# Mutating a minibinder against dihydroorotate dehydrogenase

The target was a rosid dihydroorotate dehydrogenase, possibly just one domain of it.

Target sequence: MAAKEEATASESEEYVYRISTAKEWEELQKDGSIFGGDLDKSSGFIHLSKLDQVRSTLQNFFLNTTLELYLLQVDAKKLGDGLVYEVVDGINSFPHFYGPSGSYIPLPLDAVTKAEKITISNGQFNCNLLN

Starting binder sequence: QFSKPPDAFGGLAQSIIAHFYRLFRRAAERGDLEGQERVFEGLLASLRVIAESSDYSERARRAAREYIRIYRRDLRAVRRRRRAQ

Folding the sequences together gives this model.
């Protein structure tokens, strides 16, 4: 009876999250929107995360990083129909942000409700949003 | 003929692969071999961004190189089927 728990995985949450470099966060604040980095450009959409996917993404992609990172909390409602949860094997889903007809559009600053610097202590990534 | 990735690489890689798997399924349902080829080319381009970037961990870069080997085989298989048409 996986349907009950699978149903919650297919529904939107109030927030989605972006792991941004300090440079990206500065550009977002300056320009009012960002297209993201090379990975977003090559993929053709803005990559986002559910809250419970953030720690594993940091651990797998940013372990031992020298980059300064920020966790951006993004209001899912502000992304509207552009926010799509991509399902894998019917179990996990991953938020993506698309423009109309799957176009590549920038993430707006107006959707960001919090931004917190991610600190690293004893191999653990921390910020208030992750507690 | 879209190979299943090894477990446990994490959400960003799963997100990329899921996106391209969805596009592959659509092309496959139409019998669109050209579309299938384009899907693998796009997936490989994204994996190369990870494999070649100093912004990501050594673990992520190594995993991306392994995925590139896997999906290059899948791409070659699609190209062989196109030539047999």
């Amino acid at each position: 009876m996986a349907a009950k728990e699978e149903a919650t995985a297919s529904e939107s949450e109030e927030y989605v999250y972006r792991i941004s470099t300090a440079k990206e966060w500065e550009e977002l604040q300056k320009d009012g929107s960002i297209f993201g980095g090379d990975l977003d450009k090559s993929s053709g959409f803005i990559h986002l995360s559910k809250l419970d996917q953030v720690r594993s993404t940091l651990q797998n992609f940013f372990l031992n990083t020298t980059l300064e990172l920020y966790l951006l909390q993004v209001d899912a409602k502000k992304l509207g129909d552009g926010l799509v949860y991509e399902v894998v094997d019917g179990i996990n889903s991953f938020p993506h942000f698309y423009g109309p007809s799957g176009s590549y559009i920038p993430l707006p600053l107006d959707a960001v409700t919090k931004a917190e610097k991610i600190t690293i202590s004893n191999g653990q990534f921390n910020c208030n949003l992750l507690n | 003929q879209f190979s299943k990735p090894p477990d446990a690489f994490g959400g960003l890689a799963q997100s990329i692969i899921a996106h391209f798997y969805r596009l592959f399924r659509r092309a496959a349902e139409r019998g669109d071999l050209e579309g299938q080829e384009r899907v693998f080319e796009g997936l490989l381009a994204s994996l190369r961004v990870i494999a070649e970037s100093s912004d990501y961990s050594e673990r992520a870069r190594r995993a991306a190189r392994e995925y590139i080997r896997i999906y290059r085989r899948d791409l070659r298989a699609v190209r062989r089927r196109r030539r047999a048409q």

Every structure and outcome here was predicted by computation rather than measured.

## F9->G and D55->K

Both mutations fell in binder loops. F9 rested against target F61 and made a backbone hydrogen bond to target N60, while D55 touched target L67. This mutant was predicted to be less able to bind than the incumbent (the best design so far, here the starting one).

K55 still touched L67, but G9 held no lasting contact. Losing the ring and loosening the loop may have been the cost, although the two mutations were not separated.

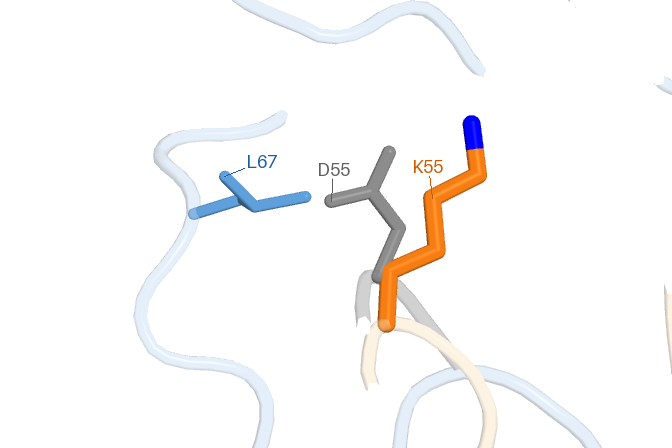
D55->K beside target L67, with the old side chain in gray, the new one in orange and the target in blue. The close-ups each come from a single predicted structure, whose polar contacts are dashed; the discussion ignores those that don't recur across predictions.

## R81->A

Binder R81, in helix 3, had no stable contact with the target. Carrying R81->A, the binder formed a modelled interaction that roughly matched the incumbent's, so the incumbent stayed. Alanine made no contact either, which suggested that this side chain mattered little to the interface.

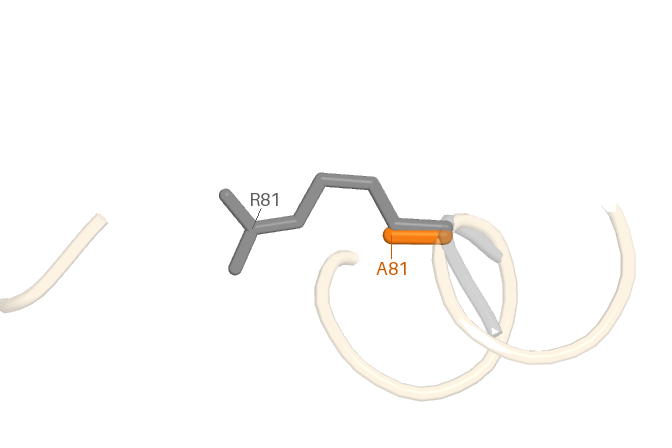
R81->A, with the old binder laid onto the new pose and no target residue near enough to draw.

## R22->H

In binder helix 1, R22 formed a salt bridge with target E86 and a hydrogen bond to target Y98. Versus the incumbent, the mutant was predicted to be about as good a binder, and it was not kept.

Histidine lost both bonds, but stayed against E86 and hydrogen-bonded to the backbone of target V87. Binder S15 and A18 also picked up contacts, so gains may have offset losses.

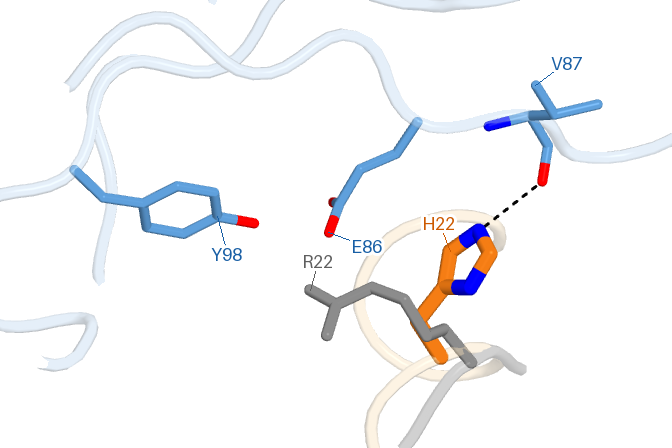
R22->H with target E86, V87 and Y98.

## G11->S and Q14->G

Binder G11, in the loop before helix 1, only grazed target S56, T57 and F94, while Q14, within the helix, lay against F94. Checked in silico, the pair looked like a wash and was set aside.

S11 brushed target F61 and F94, and G14 just reached target V88. The glutamine's packing seemed dispensable, unless the serine made up for it.

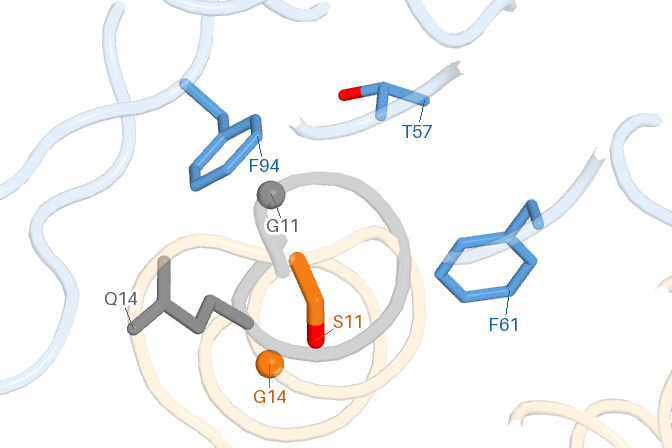
G11->S and Q14->G with target T57, F61 and F94.

## V49->M

V49, in binder helix 2, sat against D38 and L39 of a target helix. The predicted affinity of the mutant came out behind the incumbent's.

Methionine touched the same residues, so the contacts alone did not explain the drop. A long, flexible side chain may have fitted this spot less neatly than compact valine.

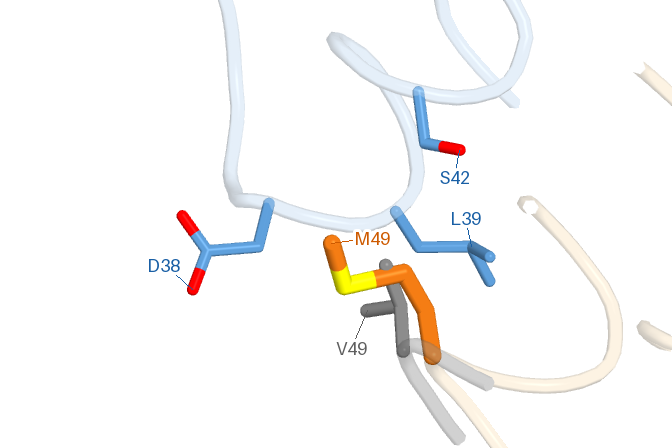
V49->M with target D38, L39 and S42.

## Q14->D and E29->A

Both positions lay in binder helix 1, where Q14 leaned on target F94 and E29 had no regular partner on the target. These mutations were predicted to leave the binder better able to bind, and the mutant became the incumbent.

D14 still met F94, and A29 stayed free of the target. Nearby, binder S15 gained a backbone hydrogen bond to target H96, binder A18 traded target V88 for E86, and binder I16 lost target H47. The helix may have settled differently, but neither mutation could be credited alone.

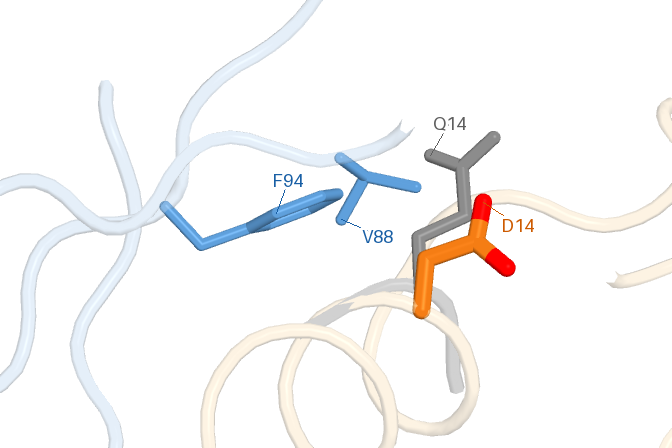
Q14->D with target V88 and F94.

## V49->R

In the new incumbent, binder V49 still rested on target D38 and L39. Carrying V49->R, the binder formed a predicted interaction far weaker than the incumbent's.

Arginine touched both residues but formed no salt bridge with D38. It probably brought bulk and a poorly compensated charge up against hydrophobic L39. An acid nearby does not guarantee that an arginine can pair with it.

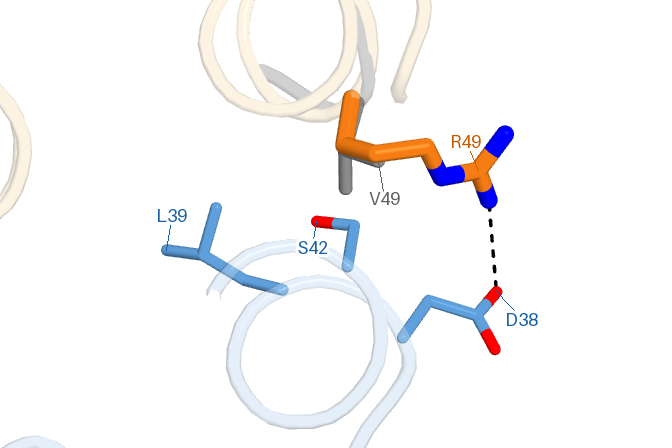
V49->R with target D38, L39 and S42.

## S15->H

From binder helix 1, S15 hydrogen-bonded to target H47 and H96, bonded to H96 through its backbone too, and touched target F94. Versus the incumbent, the mutant was computed to be much the weaker binder.

H15 kept only the F94 contact, and binder R59 also lost its hydrogen bond to target N60. Serine's small hydroxyl apparently fitted among the target's histidines in a way that a ring could not, even a polar one.

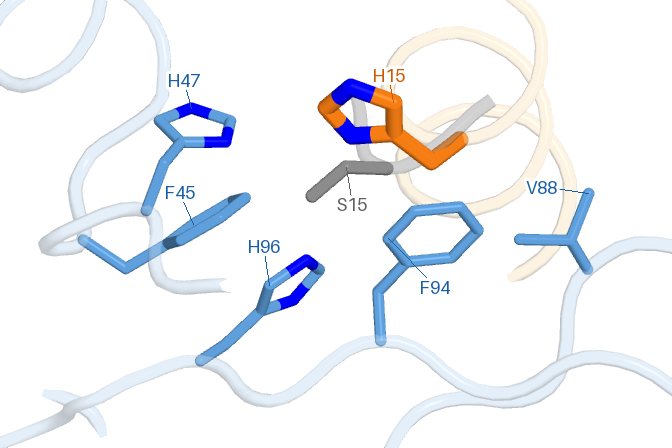
S15->H with target F45, H47, V88, F94 and H96.

## K4->L and F40->Y

K4, in the binder's N-terminal loop, formed a salt bridge with target D89, while F40, in helix 2, had no persistent target contact. Checked in silico, this pair looked like a downgrade.

L4 lay against D89 but could not pair with its charge, and Y40 remained off the interface. The cause could have been the lost salt bridge, an effect of tyrosine within the binder, or both.

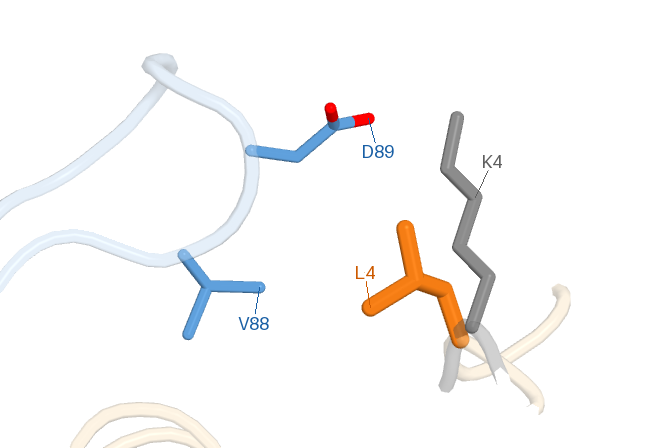
K4->L with target V88 and D89.

## F9->L

In this incumbent, binder loop residue F9 made its backbone hydrogen bond to target N60 but no longer lay steadily against target F61. The mutant's predicted affinity came out ahead, making it the new incumbent.

L9 kept the hydrogen bond and nestled against both N60 and F61, although binder I50 lost touch with F61. Leucine probably suited the space better than a flat ring while still offering a hydrophobic surface.

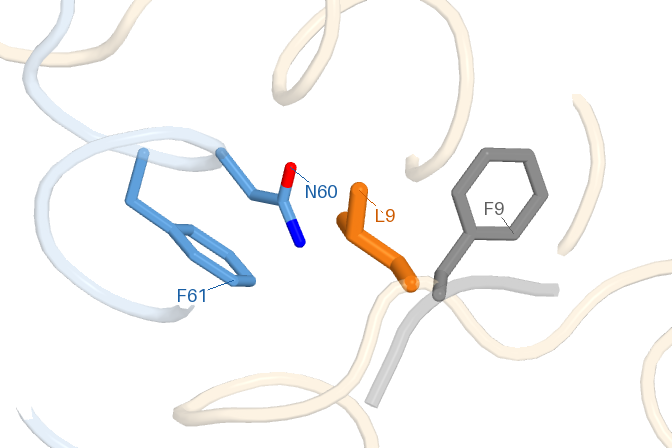
F9->L with target N60 and F61.

## G11->N and R25->L

Binder G11 skimmed target T57, F61 and F94 from its loop, and R25, in helix 1, made no lasting target contact. The mutant was expected to be less able to bind than the incumbent.

Yet N11 hydrogen-bonded to target S56, T57 and N60 and to the backbone of target Q53, while L25 stayed out of contact. These contacts did not explain the result. Burying a polar group costs it bonds to water, and the loop may have needed glycine's flexibility, but R25->L could also have been responsible.

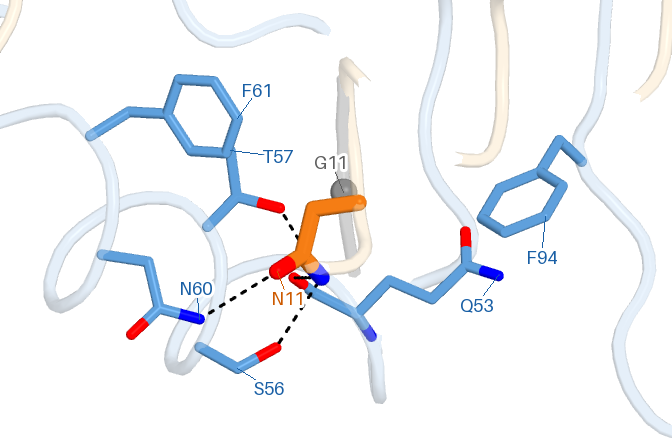
G11->N with target Q53, S56, T57, N60, F61 and F94.

## A64->S

A64, in binder helix 3, did not engage the target. Versus the incumbent, the mutant was modelled as an about equally good binder, and alanine stayed. Serine found no target partner either, so the added hydroxyl seemed to be tolerated without benefit.

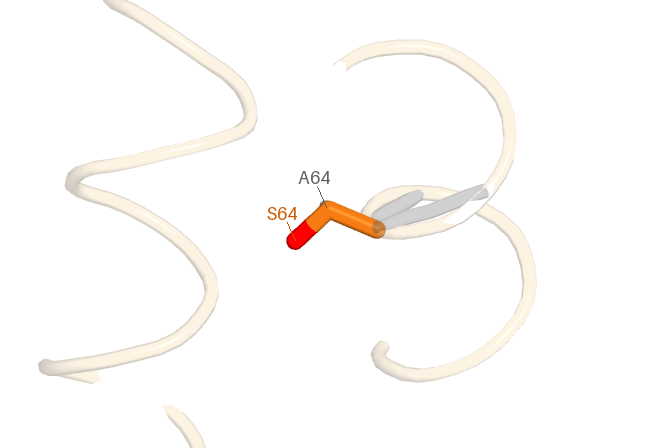
A64->S, with no target residue near enough to draw.

## V49->I

This mutation added a single carbon to binder V49, which lay against target D38 and L39. In silico, it looked like a downgrade from the incumbent.

Isoleucine kept those contacts and binder I50 regained target F61, but binder S46 lost hydrogen bonds to target S42 and S43. Even a little extra bulk may have nudged helix 2, consistent with the results for methionine and arginine.

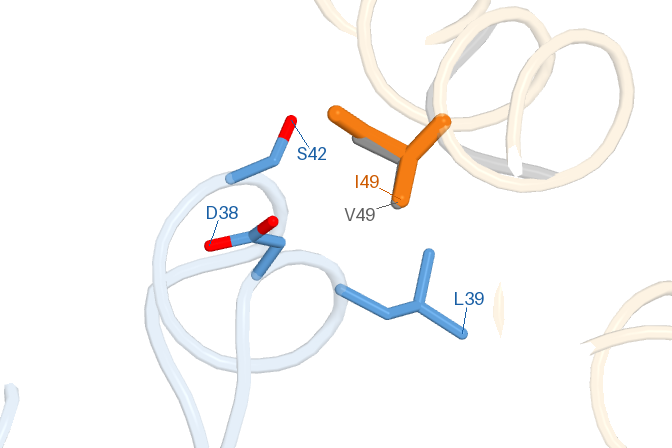
V49->I with target D38, L39 and S42.

## D7->N and I16->T

Binder D7, in a loop, had no stable target contact, whereas I16, in helix 1, pressed on target L39. Set against the incumbent, the mutant's computed affinity came out ahead, and both mutations were carried forward.

N7 also lacked a partner, T16 only brushed target L39, S43, F45 and H47, and binder I50 recovered its contact with target F61. A smaller, neutral polar residue may have suited this partly polar patch, though removing the charge at position 7 could have mattered as well.

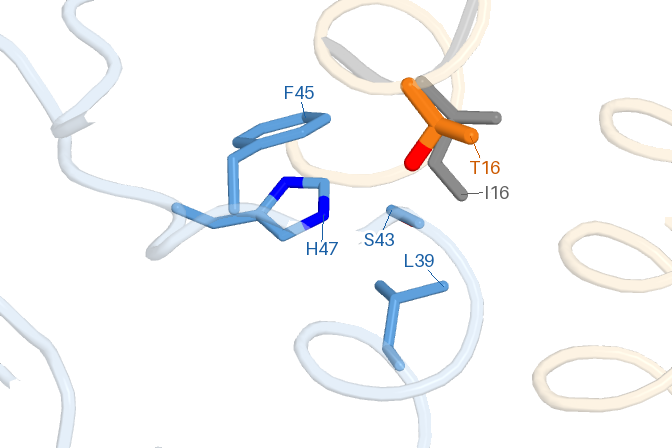
I16->T with target L39, S43, F45 and H47.

## K4->L and Q36->E

Binder K4 still paired with target D89, and Q36, in helix 2, stood clear of the target. Carrying both mutations, the binder formed a predicted interaction about level with the incumbent's, and neither was kept.

L4 merely grazed target V88 and D89, and E36 made no contact. The salt bridge therefore seemed dispensable here. That cast some suspicion on F40->Y in the earlier pairing, although the incumbent had changed since then.

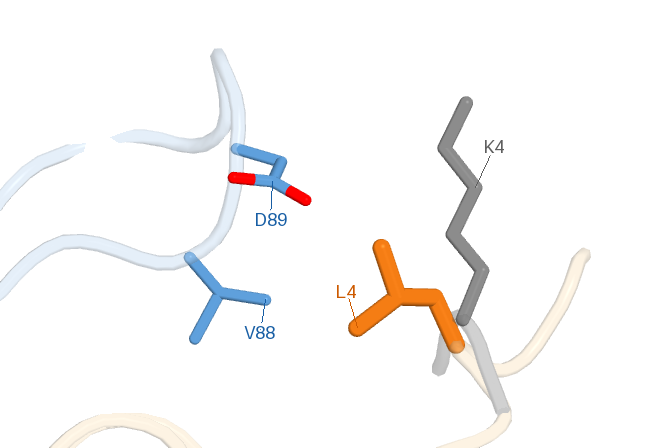
K4->L beside target V88 and D89.

## L9->F and T16->D

Binder L9 lay against target N60 and F61, and T16 lightly touched the patch around target S43 and H47. Versus the incumbent, this mutant was predicted to be the weaker binder.

F9 kept the backbone bond and the F61 contact but no longer packed against N60. D16 hydrogen-bonded to S43 and H47, while binder S15 lost its bond to H47 and binder R22 its bond to target Y98. Reversing a favorable mutation probably hurt, and aspartate may also have competed with S15.

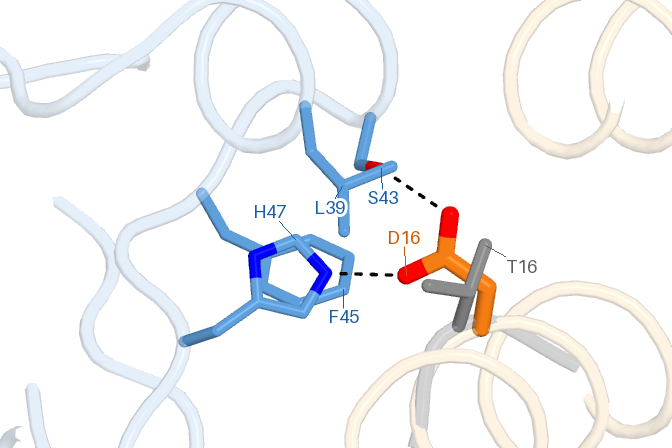
T16->D with target L39, S43, F45 and H47.

## L12->Y

L12, in binder helix 1, sat among target L39, H47 and F61. Checked in silico, L12->Y looked like a wash, so leucine remained.

Tyrosine kept these neighbors and also reached target T57 and F62, but binder I50 lost F61. The site evidently had room for a ring, whose wider reach may have been offset by that loss.

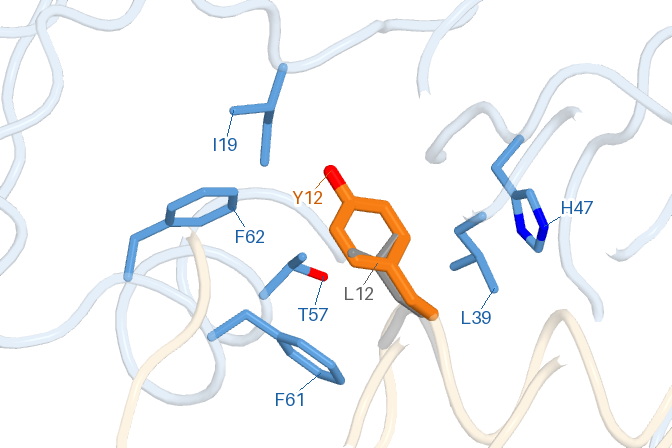
L12->Y with target I19, L39, H47, T57, F61 and F62.

## T16->E and V49->Y

Binder T16 skimmed target L39, S43, F45 and H47, while V49 rested on target D38 and L39. The mutant's predicted affinity came out far behind the incumbent's.

E16 lay against L39 and hydrogen-bonded to S43 and H47, and Y49 left valine's partners for target S42. Binder L12 lost its H47 contact, and binder S15 lost its H47 bond and its backbone bond to target H96. Either mutation could have done the damage, since one echoed the earlier acid at 16 and the other again enlarged position 49.

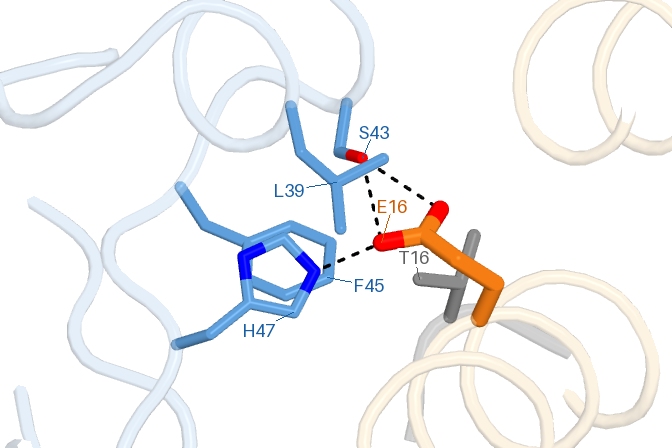
T16->E with target L39, S43, F45 and H47.

## The final design

The best design carried D7->N, F9->L, Q14->D, I16->T and E29->A. It was predicted to bind far better than the starting design, and its interface was modelled with confidence.

Final binder sequence: QFSKPPNALGGLADSTIAHFYRLFRRAAARGDLEGQERVFEGLLASLRVIAESSDYSERARRAAREYIRIYRRDLRAVRRRRRAQ

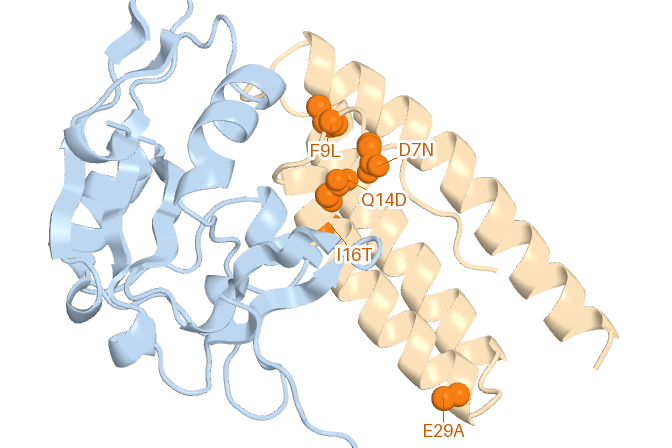
The whole final complex, with the target pale blue, the binder pale orange and side chains that differ from the start as orange spheres.

## What this target wants from a binder

The predictions favored hydrophobic cover over target L39 and F61, supplied by binder L9, L12, V49, I50, Y56 and A60. Leucine did better than phenylalanine at position 9, and position 12 accepted leucine or tyrosine. Position 49 favored compact valine, as every mutant with something larger there fared worse.

Among polar contacts, the models favored a small serine at binder position 15, bonded to target H47 and H96. Neutral threonine at 16 and aspartate at 14 belonged to the best design, though each arrived with a second mutation. Position 22 accepted arginine or histidine beside target E86. Binder H19 bonded to target Y98, binder S46 to target S42 and S43, and binder S57 and R59 to target N60, but none of these was varied.

The predictions argued against bulk at binder positions 15 and 49 and, less certainly, against an acid at 16, glycine at 9 or asparagine at 11. They tended to favor a snug fit that preserved the bonds of S15 and S46 over the addition of new hydrogen bonds.